# A nanobody at the helices and loops of glucose 1-dehydrogenase

A tyrosine sits on a helix of the fungal enzyme glucose 1-dehydrogenase, one turn away from a lysine. Together with nearby aliphatic residues and charged loops, it formed the site addressed by a 113-residue nanobody.

Target sequence: MASRRLQGKVSIVTGSSSGLGRAIALAYSREGAHVVCADLSAGARAVIEAETSANTDDLIRKQGGRAIFVQTDVTKADSWEVLVAAAVKEFGRIDVLVNNAGISYESKNPPRKIHDTPEEAWDISMAVNGKSVWLGCKYVIGQMLKQEPHSSGDRGWVINLSSIYGLVGSRIAPSYAASKGAVANLTRSLALDYAADRIHVNAINPGFIRTGMFADTISNIATRDSIDALHPFGGTGVPEDIAGAAVFLASGDASWVTGVNLPVDGGFTAQ

Starting nanobody: EVQLVESGGGVVQPGGSLRLSCVASRITVSRYDMAWYRQTPGNQRDWLATILSEGYIVYADSVKGRFTVSRDNAKNTVYLQMNSLRPEDTALYYCRDLDTNYWGQGTLVTVSS

This is the structural model for those sequences.
């Protein structure tokens, strides 16, 4: 029988009610992790019927795993304090943080060159995509440092969701690109600071991934063929493609991996 | 046709409070990014706050801590609670559907002693 790669690890996944966060939470549970599902609401945004038929934490419990839901606004420090306290109360510790909650403000609010971009696009993008990751790292690493090391000898695993556009430029989405670039390099900085504590800090940089909200947005603005062609593999990814990388980075197979920005992008950033 | 109707404006003394309402028709406020702006004569509209379709709320620095946005999905309404009002808050206040770029007609707030 194959061993579960995350057996007994306590994980927080933000943005867990839909899309990538839901897929990561479900994959973590299948690998034996206990999951703290953190989102603004327990229910998915209703674009995909499978996501709306059962909340992520309910589905995990139905499948024999352990999970809780904690209503969390990742932009607020006091919400992070509540989240950490709830995780420790239920599971006694935190081993893994997945900073997945994020938005694509400029894709929903007509993209513009920077001279025509209102300042709120910057403020919103940085608050939700940038500062929220900084807050999560601050509070969760703080908790990891108080705990005895995990039985592996390592103290913790932080996985930040950046983007291909945190690595390469995006035309007419300057605030989004800046926010994801901040995540990309914050990851490197924190990996260096916490290496001696054996806390892994890594990022995943997804290409275009088929989520319910993404599919609807793209179908209104760009052809599917034009988006597919940007990826050397042809086509776009699925949330499960990202979830696999998130499992790897939290597992013992990544024991010598820290400070990496891992593209999961069908070759997008290799060219 | 989409309609956004603001109400709740009026005259208030400095330090006072007002609650503005934005009632939407022909759209569901929870599916769109909804925002509040204000405008003084001769000036461009200033962004105050946005409630994202995802539920996050972000404020401009000028009103953070004094203004609060909320949403009542059953009433299809977005609110702006304004506290500790100052004379410089005197303006015409608008709500806006950011996705379709539709604006309401505005409601006047006057802060004077």
């Amino acid at each position: 029988m194959a061993s579960r790669r995350l057996q007994g690890k306590v994980s927080i996944v933000t943005g867990s009610s839909s899309g990538l966060g839901r897929a990561i939470a479900l994959a973590y549970s299948r690998e034996g992790a206990h999951v703290v599902c953190a989102d603004l609401s327990a229910g998915a945004r209703a674009v995909i019927e499978a996501e709306t038929s059962a909340n992520t934490d309910d589905l995990i419990r139905k499948q024999g795993g352990r999970a809780i839901f904690v209503q969390t606004d990742v932009t607020k420090a006091d919400s992070w304090e509540v989240l950490v306290a709830a995780a420790v109360k239920e599971f006694g510790r935190i081993d893994v943080l997945v900073n997945n909650a994020g938005i694509s403000y400029e894709s929903k609010n007509p993209p513009r060159k920077i001279h025509d971009t209102p300042e709120e696009a910057w403020d919103i993008s940085m608050a939700v995509n940038g500062k929220s990751v900084w807050l999560g790292c601050k509070y969760v690493i703080g908790q990891m440092l108080k705990q005895e090391p995990h039985s592996s000898g390592d103290r913790g695993w932080v996985i930040n969701l950046s983007s291909i556009y945190g690595l390469v430029g995006s035309r007419i989405a300057p605030s989004y690109a800046a926010s994801k670039g901040a995540v990309a390099n914050l990851t490197r900085s924190l990996a260096l600071d916490y290496a001696a504590d054996r806390i892994h800090v890594n990022a995943i940089n997804p290409g275009f991934i088929r989520t319910g909200m993404f599919a609807d947005t793209i179908s209104n603005i760009a052809t599917r063929d034009s988006i597919d062609a940007l990826h050397p593999f042809g086509g776009t990814g699925v949330p499960e493609d990202i979830a696999g990388a998130a499992v790897f980075l939290a597992s013992g197979d990544a024991s010598w991996v820290t400070g990496v920005n891992l593209p999961v992008d069908g070759g997008f950033t290799a060219q | 046709e989409v309609q956004l109707v603001e109400s709740g404006g009026g005259v208030v003394q400095p330090g006072g409070s007002l609650r503005l309402s934005c009632v939407a028709s022909r759209i569901t406020v929870s599916r769109y990014d909804m925002a509040w702006y204000r405008q003084t004569p001769g000036n461009q509209r200033d962004w105050l706050a946005t409630i994202l379709s995802e539920g996050y709320i972000v404020y401009a620095d000028s009103v953070k801590g004094r203004f609060t946005v909320s949403r009542d999905n059953a009433k299809n309404t977005v609110y702006l609670q304004m506290n500790s009002l100052r004379p410089e808050d005197t303006a015409l206040y608008y709500c806006r559907d950011l996705d379709t770029n539709y604006w309401g007609q505005g409601t006047l707030v006057t802060v004077s002693s």

All structures and binding effects here were computed, and none was measured. Residues are numbered sequentially along each chain, without an antibody numbering scheme. Every substitution was made in the binder, on the best design so far, called the template.

In the starting model, the binder's CDR2 lay across a largely hydrophobic surface that included target Leu40, Ile103, Ile124 and Val128. Binder Asp33 and Glu54 formed salt bridges with target Lys108, and Leu98 in CDR3 rested on target Tyr105. The framework contributed too: binder Tyr37 hydrogen-bonded to target Glu120, and Trp47 lay against the same helix.

## CDR2 and the helical face

The first design changed aspartate 33 to asparagine, threonine 50 to tyrosine, serine 53 to threonine and tyrosine 56 to glycine. Its predicted effect was strongly affinity-reducing. No reliable binding mode emerged, so only the old contacts offered clues. Asparagine lacks the charge that paired with target Lys108, and glycine has nothing to replace a ring that had reached from target Leu40 to Val128. Tyrosine might also have crowded target Ile124, where Thr50 had fitted. Any of the changes could have contributed.

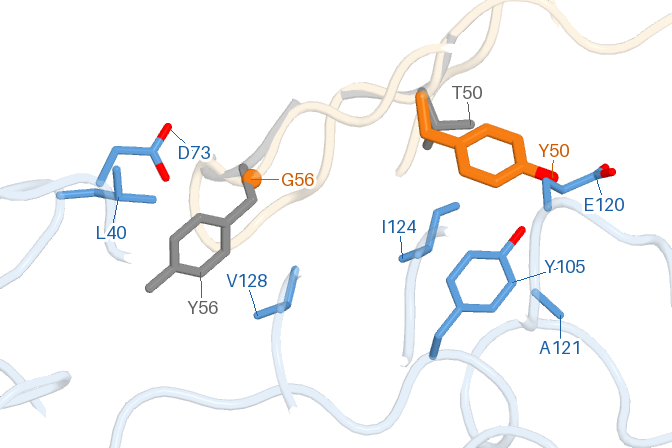
Tyrosine 56 to glycine and threonine 50 to tyrosine, laid onto the template's pose near target Leu40, Asp73, Ile124 and Val128, with old side chains in gray, new ones in orange and target residues in blue. Here and below, any dashes link polar atoms that lie close in one sampled model; the text goes by what most predictions agree on, which may be fewer bonds.

## CDR3, target Tyr105 and the neighbouring loops

Changing leucine 98 to phenylalanine seemed, in the prediction, to enhance affinity. Leucine had rested on target Tyr105, and phenylalanine kept that contact while also reaching target Asn109. The broader nonpolar side chain plausibly covered more of this patch. This design became the template.

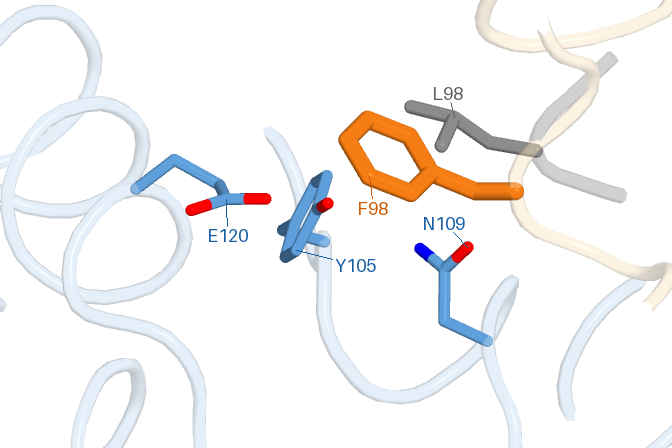
Leucine 98 to phenylalanine, with target Tyr105, Asn109 and Glu120.

The next design combined threonine 28 to aspartate, tyrosine 32 to asparagine, isoleucine 57 to threonine and phenylalanine 98 to valine. In predicted binding, it was superior to the template. Binder positions 28 and 32 made no lasting contact before or after. Thr57 gained a hydrogen bond to target Lys76, which isoleucine had not engaged, while Val98 stayed on target Tyr105 but gave up Asn109. The new bond may have helped, although no substitution could be credited individually. All four were carried forward.

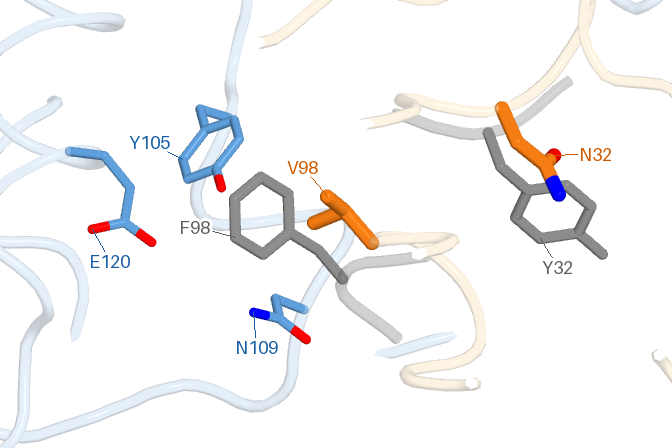
Phenylalanine 98 to valine and tyrosine 32 to asparagine, with target Tyr105, Asn109 and Glu120.

## CDR2 between target Arg45 and Lys76

Arginine 31 to lysine, serine 53 to aspartate, glycine 55 to leucine and arginine 96 to tyrosine together earned a computed verdict of sharply affinity-reducing. The complex could not be modelled with confidence. In the template, binder Ser53 hydrogen-bonded to target Arg45 and Lys108, and Gly55 lay just within reach of target Leu40. An aspartate near basic residues looks attractive, as does removing binder Arg96 from beside target Arg112, but neither secured a gain in this combination. Leucine may have lacked room where glycine had been.

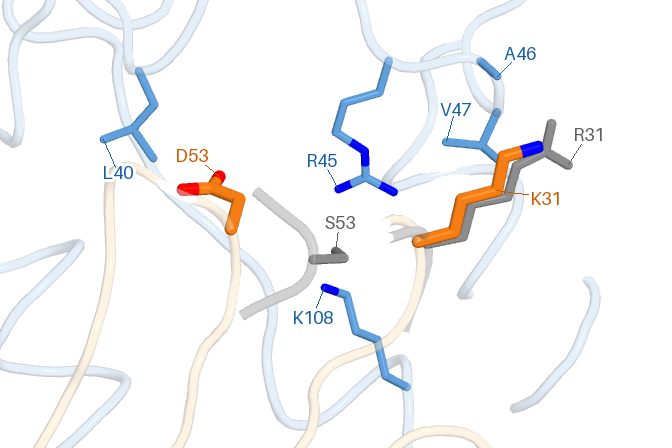
Serine 53 to aspartate and arginine 31 to lysine, laid onto the template's pose near target Leu40, Arg45, Ala46 and Lys108.

On its own, tyrosine 56 to aspartate appeared to diminish predicted affinity severely. The tyrosine had nestled among target Leu40, Val74, Ile103 and Val128, whereas the variant found no dependable placement. A short, charged side chain would leave this hydrophobic space underfilled and bring a negative charge near target Asp73, a likely explanation for the loss.

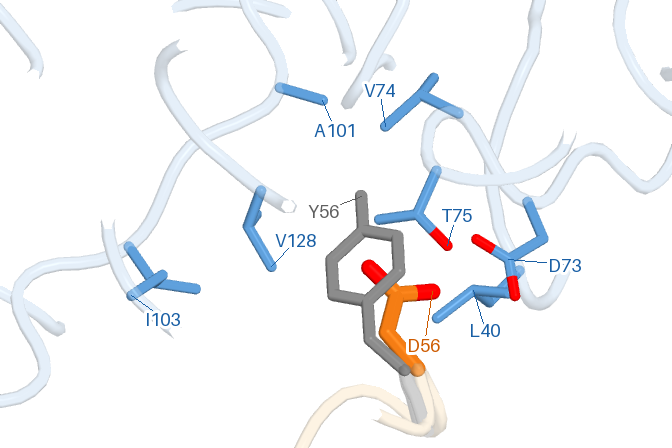
Tyrosine 56 to aspartate, laid onto the template's pose among target Leu40, Asp73, Val74, Ile103 and Val128.

Threonine 57 to tyrosine made a binder expected to be inferior to the template. The hydrogen bond to target Lys76 gave way to a glancing contact, and binder Val58 lost its packing against target Ala127. A new backbone hydrogen bond from binder Val98 to target Asn109 did not compensate. The bulky ring may have disturbed the way this stretch of CDR2 lay on the target.

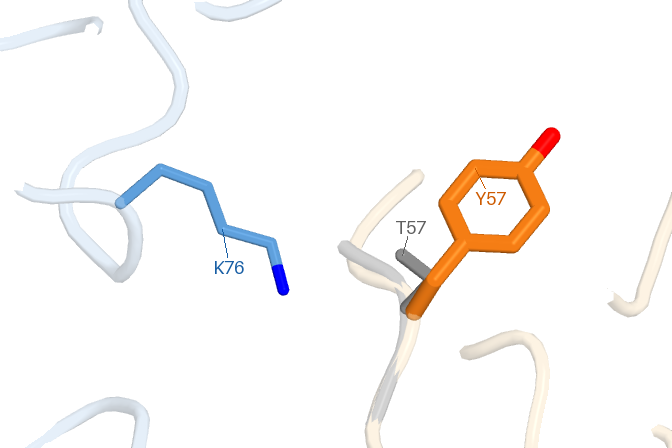
Threonine 57 to tyrosine, beside target Lys76.

Another design joined aspartate 28 to isoleucine, arginine 31 to leucine, threonine 57 to isoleucine and valine 98 to serine. It was predicted to be affinity-reducing. Binder position 28 remained out of contact, and position 31 merely traded a faint touch on target Ala46 for one on Arg45. Ile57 lost the bond to target Lys76, and Ser98 only skimmed target Tyr105, Asn109 and Pro110. These losses probably outweighed a hydrogen bond gained between binder Asp33 and target Asn109.

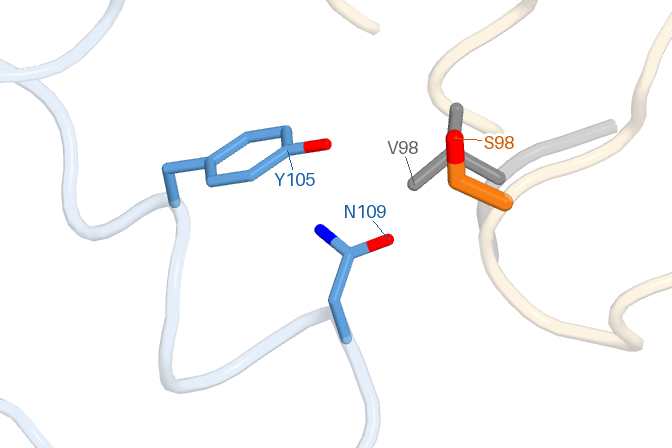
Valine 98 to serine, with target Tyr105 and Asn109.

Serine 53 to glycine, glutamate 54 to threonine, tyrosine 56 to leucine and aspartate 99 to alanine together seemed to cut modelled affinity greatly. Gly53 lost serine's hydrogen bonds to target Arg45 and Lys108. Thr54 kept neither the salt bridge to target Lys108 nor the packing on Ile103. Leu56 touched target Leu40, Asp73 and Val128 but no longer Val74 or Ile103, while position 99 stayed marginal. Binder Arg96 gained a salt bridge with target Glu120, apparently too little to offset the smaller side chains along CDR2.

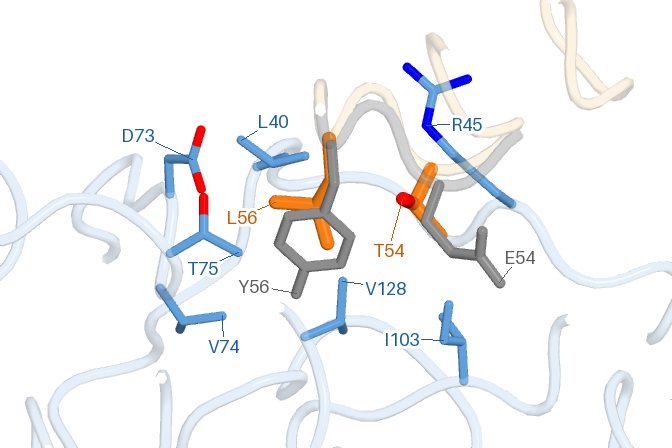
Tyrosine 56 to leucine and glutamate 54 to threonine, with target Leu40, Arg45, Val74, Ile103 and Val128.

With glutamate 54 to phenylalanine alone, the binder was predicted to be far inferior to the template. No convincing complex was obtained. Glutamate had done two jobs, lying against target Ile103 and pairing its charge with Lys108. A ring could offer nonpolar surface but no salt bridge, so the result suggested that charge, a slender shape or both mattered here.

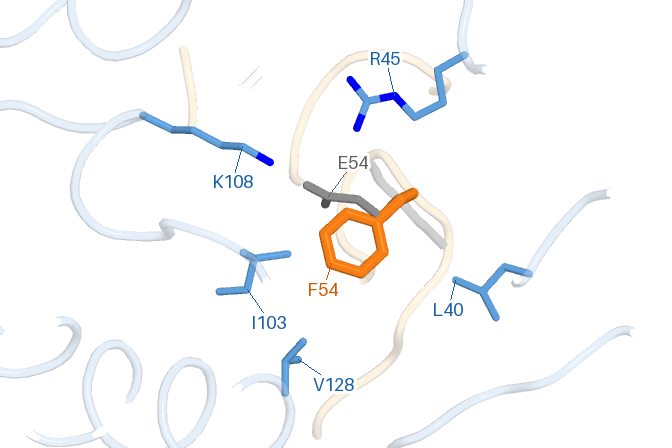
Glutamate 54 to phenylalanine, laid onto the template's pose near target Arg45, Ile103 and Lys108.

## The helix carrying target Ile124

The computed assessment of valine 58 to methionine was affinity-reducing. Methionine contacted target Ile124 and Ala127 just as valine had, but binder Trp47 lost its packing on target Asp123 and Ile124. Binder Asp33 picked up a contact with target Tyr105. The longer side chain may have nudged the framework off the helix, showing how a substitution can preserve its own contacts at a neighbour's expense.

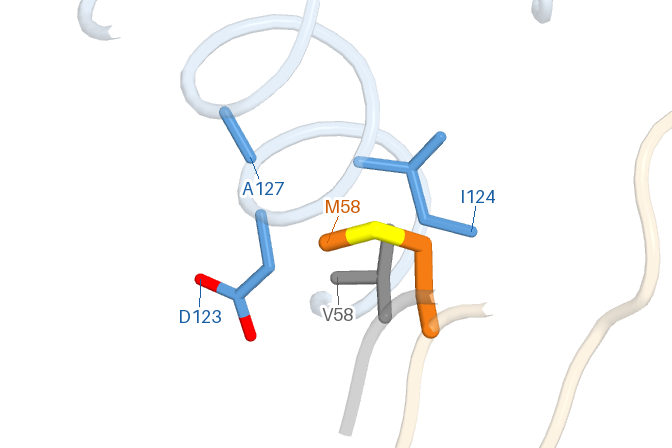
Valine 58 to methionine, against target Asp123, Ile124 and Ala127.

## Around target Lys108 and Asn109

Combining arginine 31 to leucine, glutamate 54 to glutamine, glycine 55 to serine and aspartate 99 to glutamate appeared to lower predicted affinity drastically. The binder's placement became uncertain. Its positions 31, 55 and 99 had only brushed the target, whereas Glu54 had formed a salt bridge with target Lys108. Glutamine keeps the shape but drops the charge, making it a reasonable suspect, though replacing Gly55 could also have strained the loop.

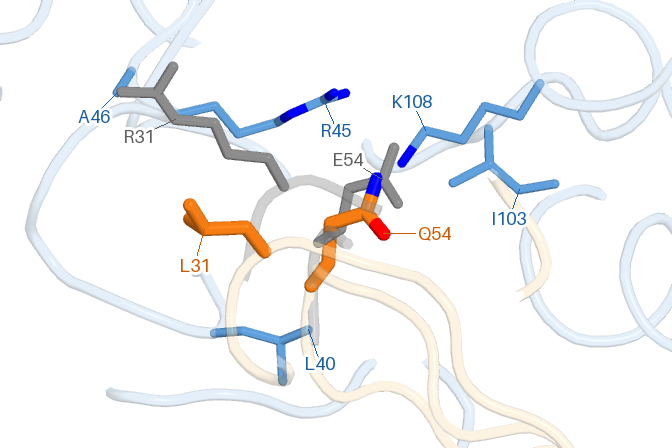
Glutamate 54 to glutamine and arginine 31 to leucine, with target Arg45, Ala46, Ile103 and Lys108.

Aspartate 99 to asparagine gave a binder computed to be superior to the template. Aspartate had grazed target Lys108 without forming a salt bridge, and asparagine grazed both Lys108 and Asn109. So small a change in contacts did not explain the gain. The substitution was kept, and this design became the template.

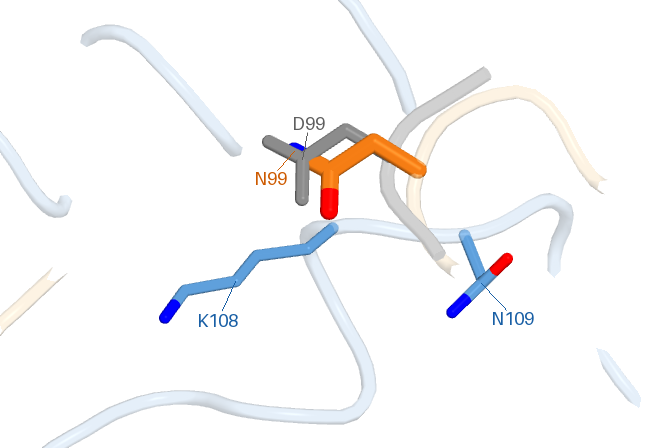
Aspartate 99 to asparagine, near target Lys108 and Asn109.

A design carrying aspartate 33 to tyrosine, tyrosine 56 to tryptophan, threonine 57 to aspartate and asparagine 99 to glutamate was predicted to be strongly affinity-reducing. It yielded no trustworthy arrangement on the target. Tyr33 could not reproduce aspartate's salt bridge with target Lys108, and tryptophan may have been too large for the space tyrosine had filled. Binder Thr57 had bonded to target Lys76 through its backbone in this template, so the effect of its replacement was harder to judge.

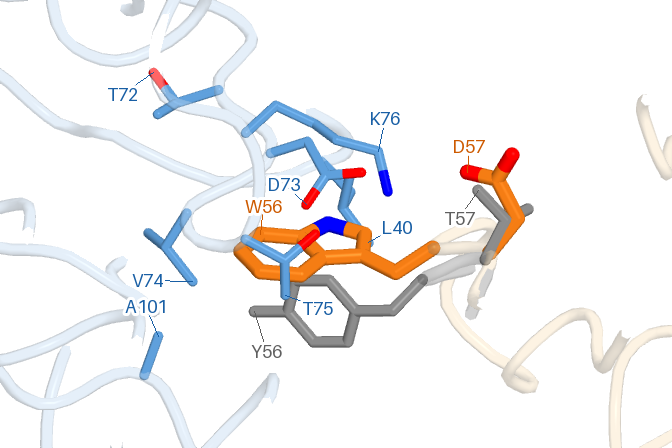
Tyrosine 56 to tryptophan and threonine 57 to aspartate, laid onto the template's pose near target Leu40, Asp73, Val74 and Lys76.

Valine 98 to serine, now made alone, seemed to diminish computed affinity. Firm packing on target Tyr105 became light contact with Tyr105 and Asn109. Binder Asp33 and the backbone of Asn99 gained hydrogen bonds to target Asn109, but binder Ser53 lost its bond to target Arg45, and binder Arg31 drew near that like-charged residue. Together with the leucine, phenylalanine and valine designs, this suggested that position 98 benefited from a nonpolar side chain.

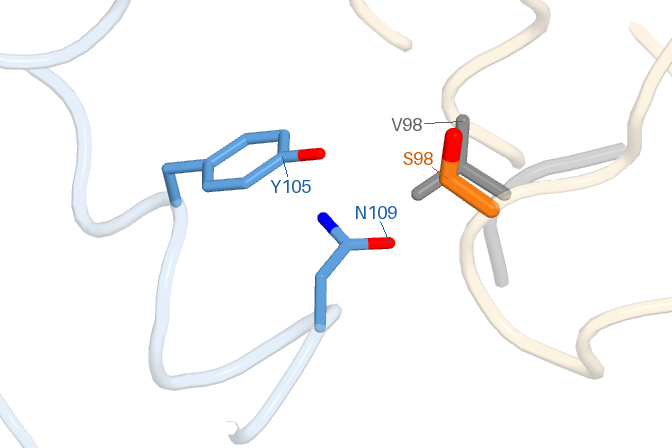
Valine 98 to serine, beside target Tyr105 and Asn109.

## The hydrophobic centre and its polar rim

Arginine 31 to serine, leucine 52 to histidine, valine 58 to proline and arginine 96 to lysine left the binder far inferior to the template in predicted binding. The modelling settled on no credible complex. Binder Leu52 had spanned target Ile103, Tyr105 and Ile124, a setting that probably suited polar histidine poorly. Proline could have distorted the strand where Val58 met target Ile124 and Ala127, and Lys96 retained the positive charge that had sat near target Arg112. The separate effects remained unresolved.

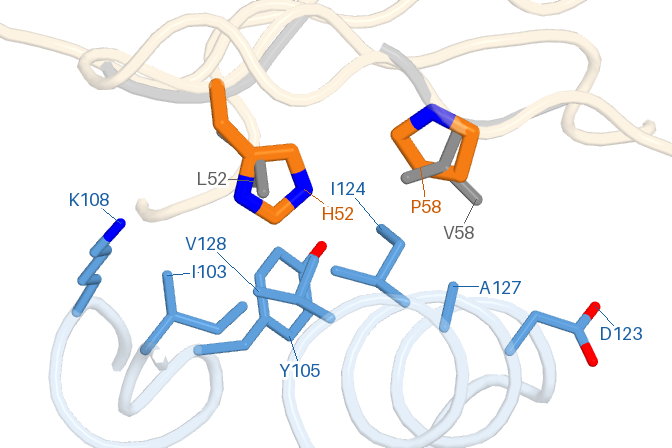
Leucine 52 to histidine and valine 58 to proline, laid onto the template's pose near target Ile103, Tyr105, Ile124 and Ala127.

Threonine 57 to glutamate was predicted to be roughly affinity-neutral, and the template was retained. The backbone hydrogen bond to target Lys76 faded to a slight contact, with no salt bridge in its place, and binder Val58 again left target Ala127. Tyrosine had caused similar losses yet fared worse, so those contacts alone could not explain either outcome. A loose attraction between glutamate and the lysine might have compensated.

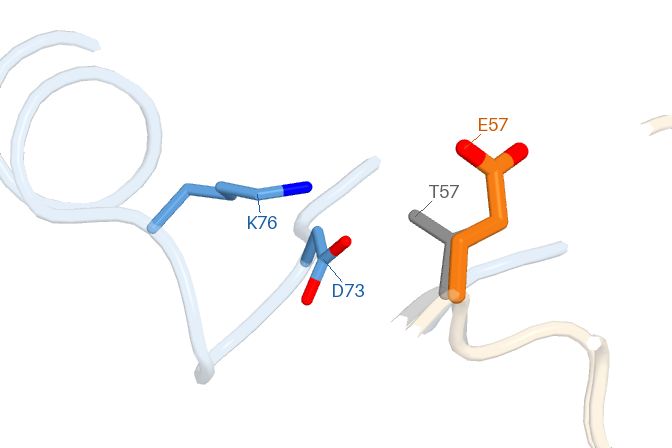
Threonine 57 to glutamate, near target Asp73 and Lys76.

Arginine 31 to leucine, threonine 57 to valine, arginine 96 to alanine and asparagine 99 to histidine together appeared to reduce predicted affinity substantially. His99 packed against target Tyr105, Lys108 and Asn109 and hydrogen-bonded to Asn109, while Ala96 removed the like-charge pairing with target Arg112. However, Leu31 and Val57 made no steady contact, and packing was lost between binder Tyr37 and target Glu120, binder Trp47 and target Asp123, and binder Tyr56 and target Ile103. The local gains apparently came with a looser fit elsewhere.

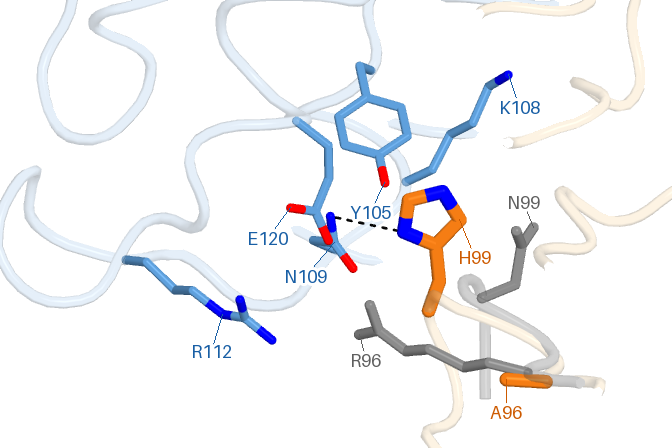
Asparagine 99 to histidine and arginine 96 to alanine, with target Tyr105, Lys108, Asn109, Arg112 and Glu120.

## The interface as a whole

The best design was the template established by aspartate 99 to asparagine. It also carried threonine 28 to aspartate, tyrosine 32 to asparagine, isoleucine 57 to threonine and, by way of phenylalanine, leucine 98 to valine. It was predicted to bind far better than the starting nanobody, with a confidently modelled interface.

Final nanobody: EVQLVESGGGVVQPGGSLRLSCVASRIDVSRNDMAWYRQTPGNQRDWLATILSEGYTVYADSVKGRFTVSRDNAKNTVYLQMNSLRPEDTALYYCRDVNTNYWGQGTLVTVSS

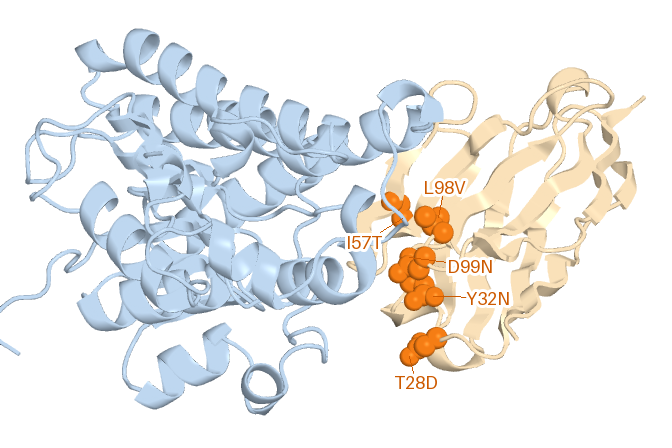
The whole final complex, with the target in pale blue, the binder in pale orange and the side chains that differ from the start as orange spheres.

The predictions favored a binder that kept its CDR2 core, with tyrosine at 56 among target Leu40, Val74, Ile103 and Val128, and glutamate at 54 pairing with target Arg45 and Lys108. Compact valine at 58 suited the target's Ile124 helix, beside the framework contacts of binder Tyr37 and Trp47. Binder Asp33, Thr50, Leu52 and Ser53 also carried the interface, although they were only ever replaced in combinations.

At the edges, the predictions favored a nonpolar residue at binder position 98 against target Tyr105, asparagine over aspartate at 99, and threonine or glutamate at 57 near target Lys76. They argued against charge at 56, an aromatic ring at 54 or 57, a longer side chain at 58 and serine at 98. Binder Arg96 remained near target Arg112, but no design that replaced it improved, and added contacts at the rim did not make up for a disturbed core.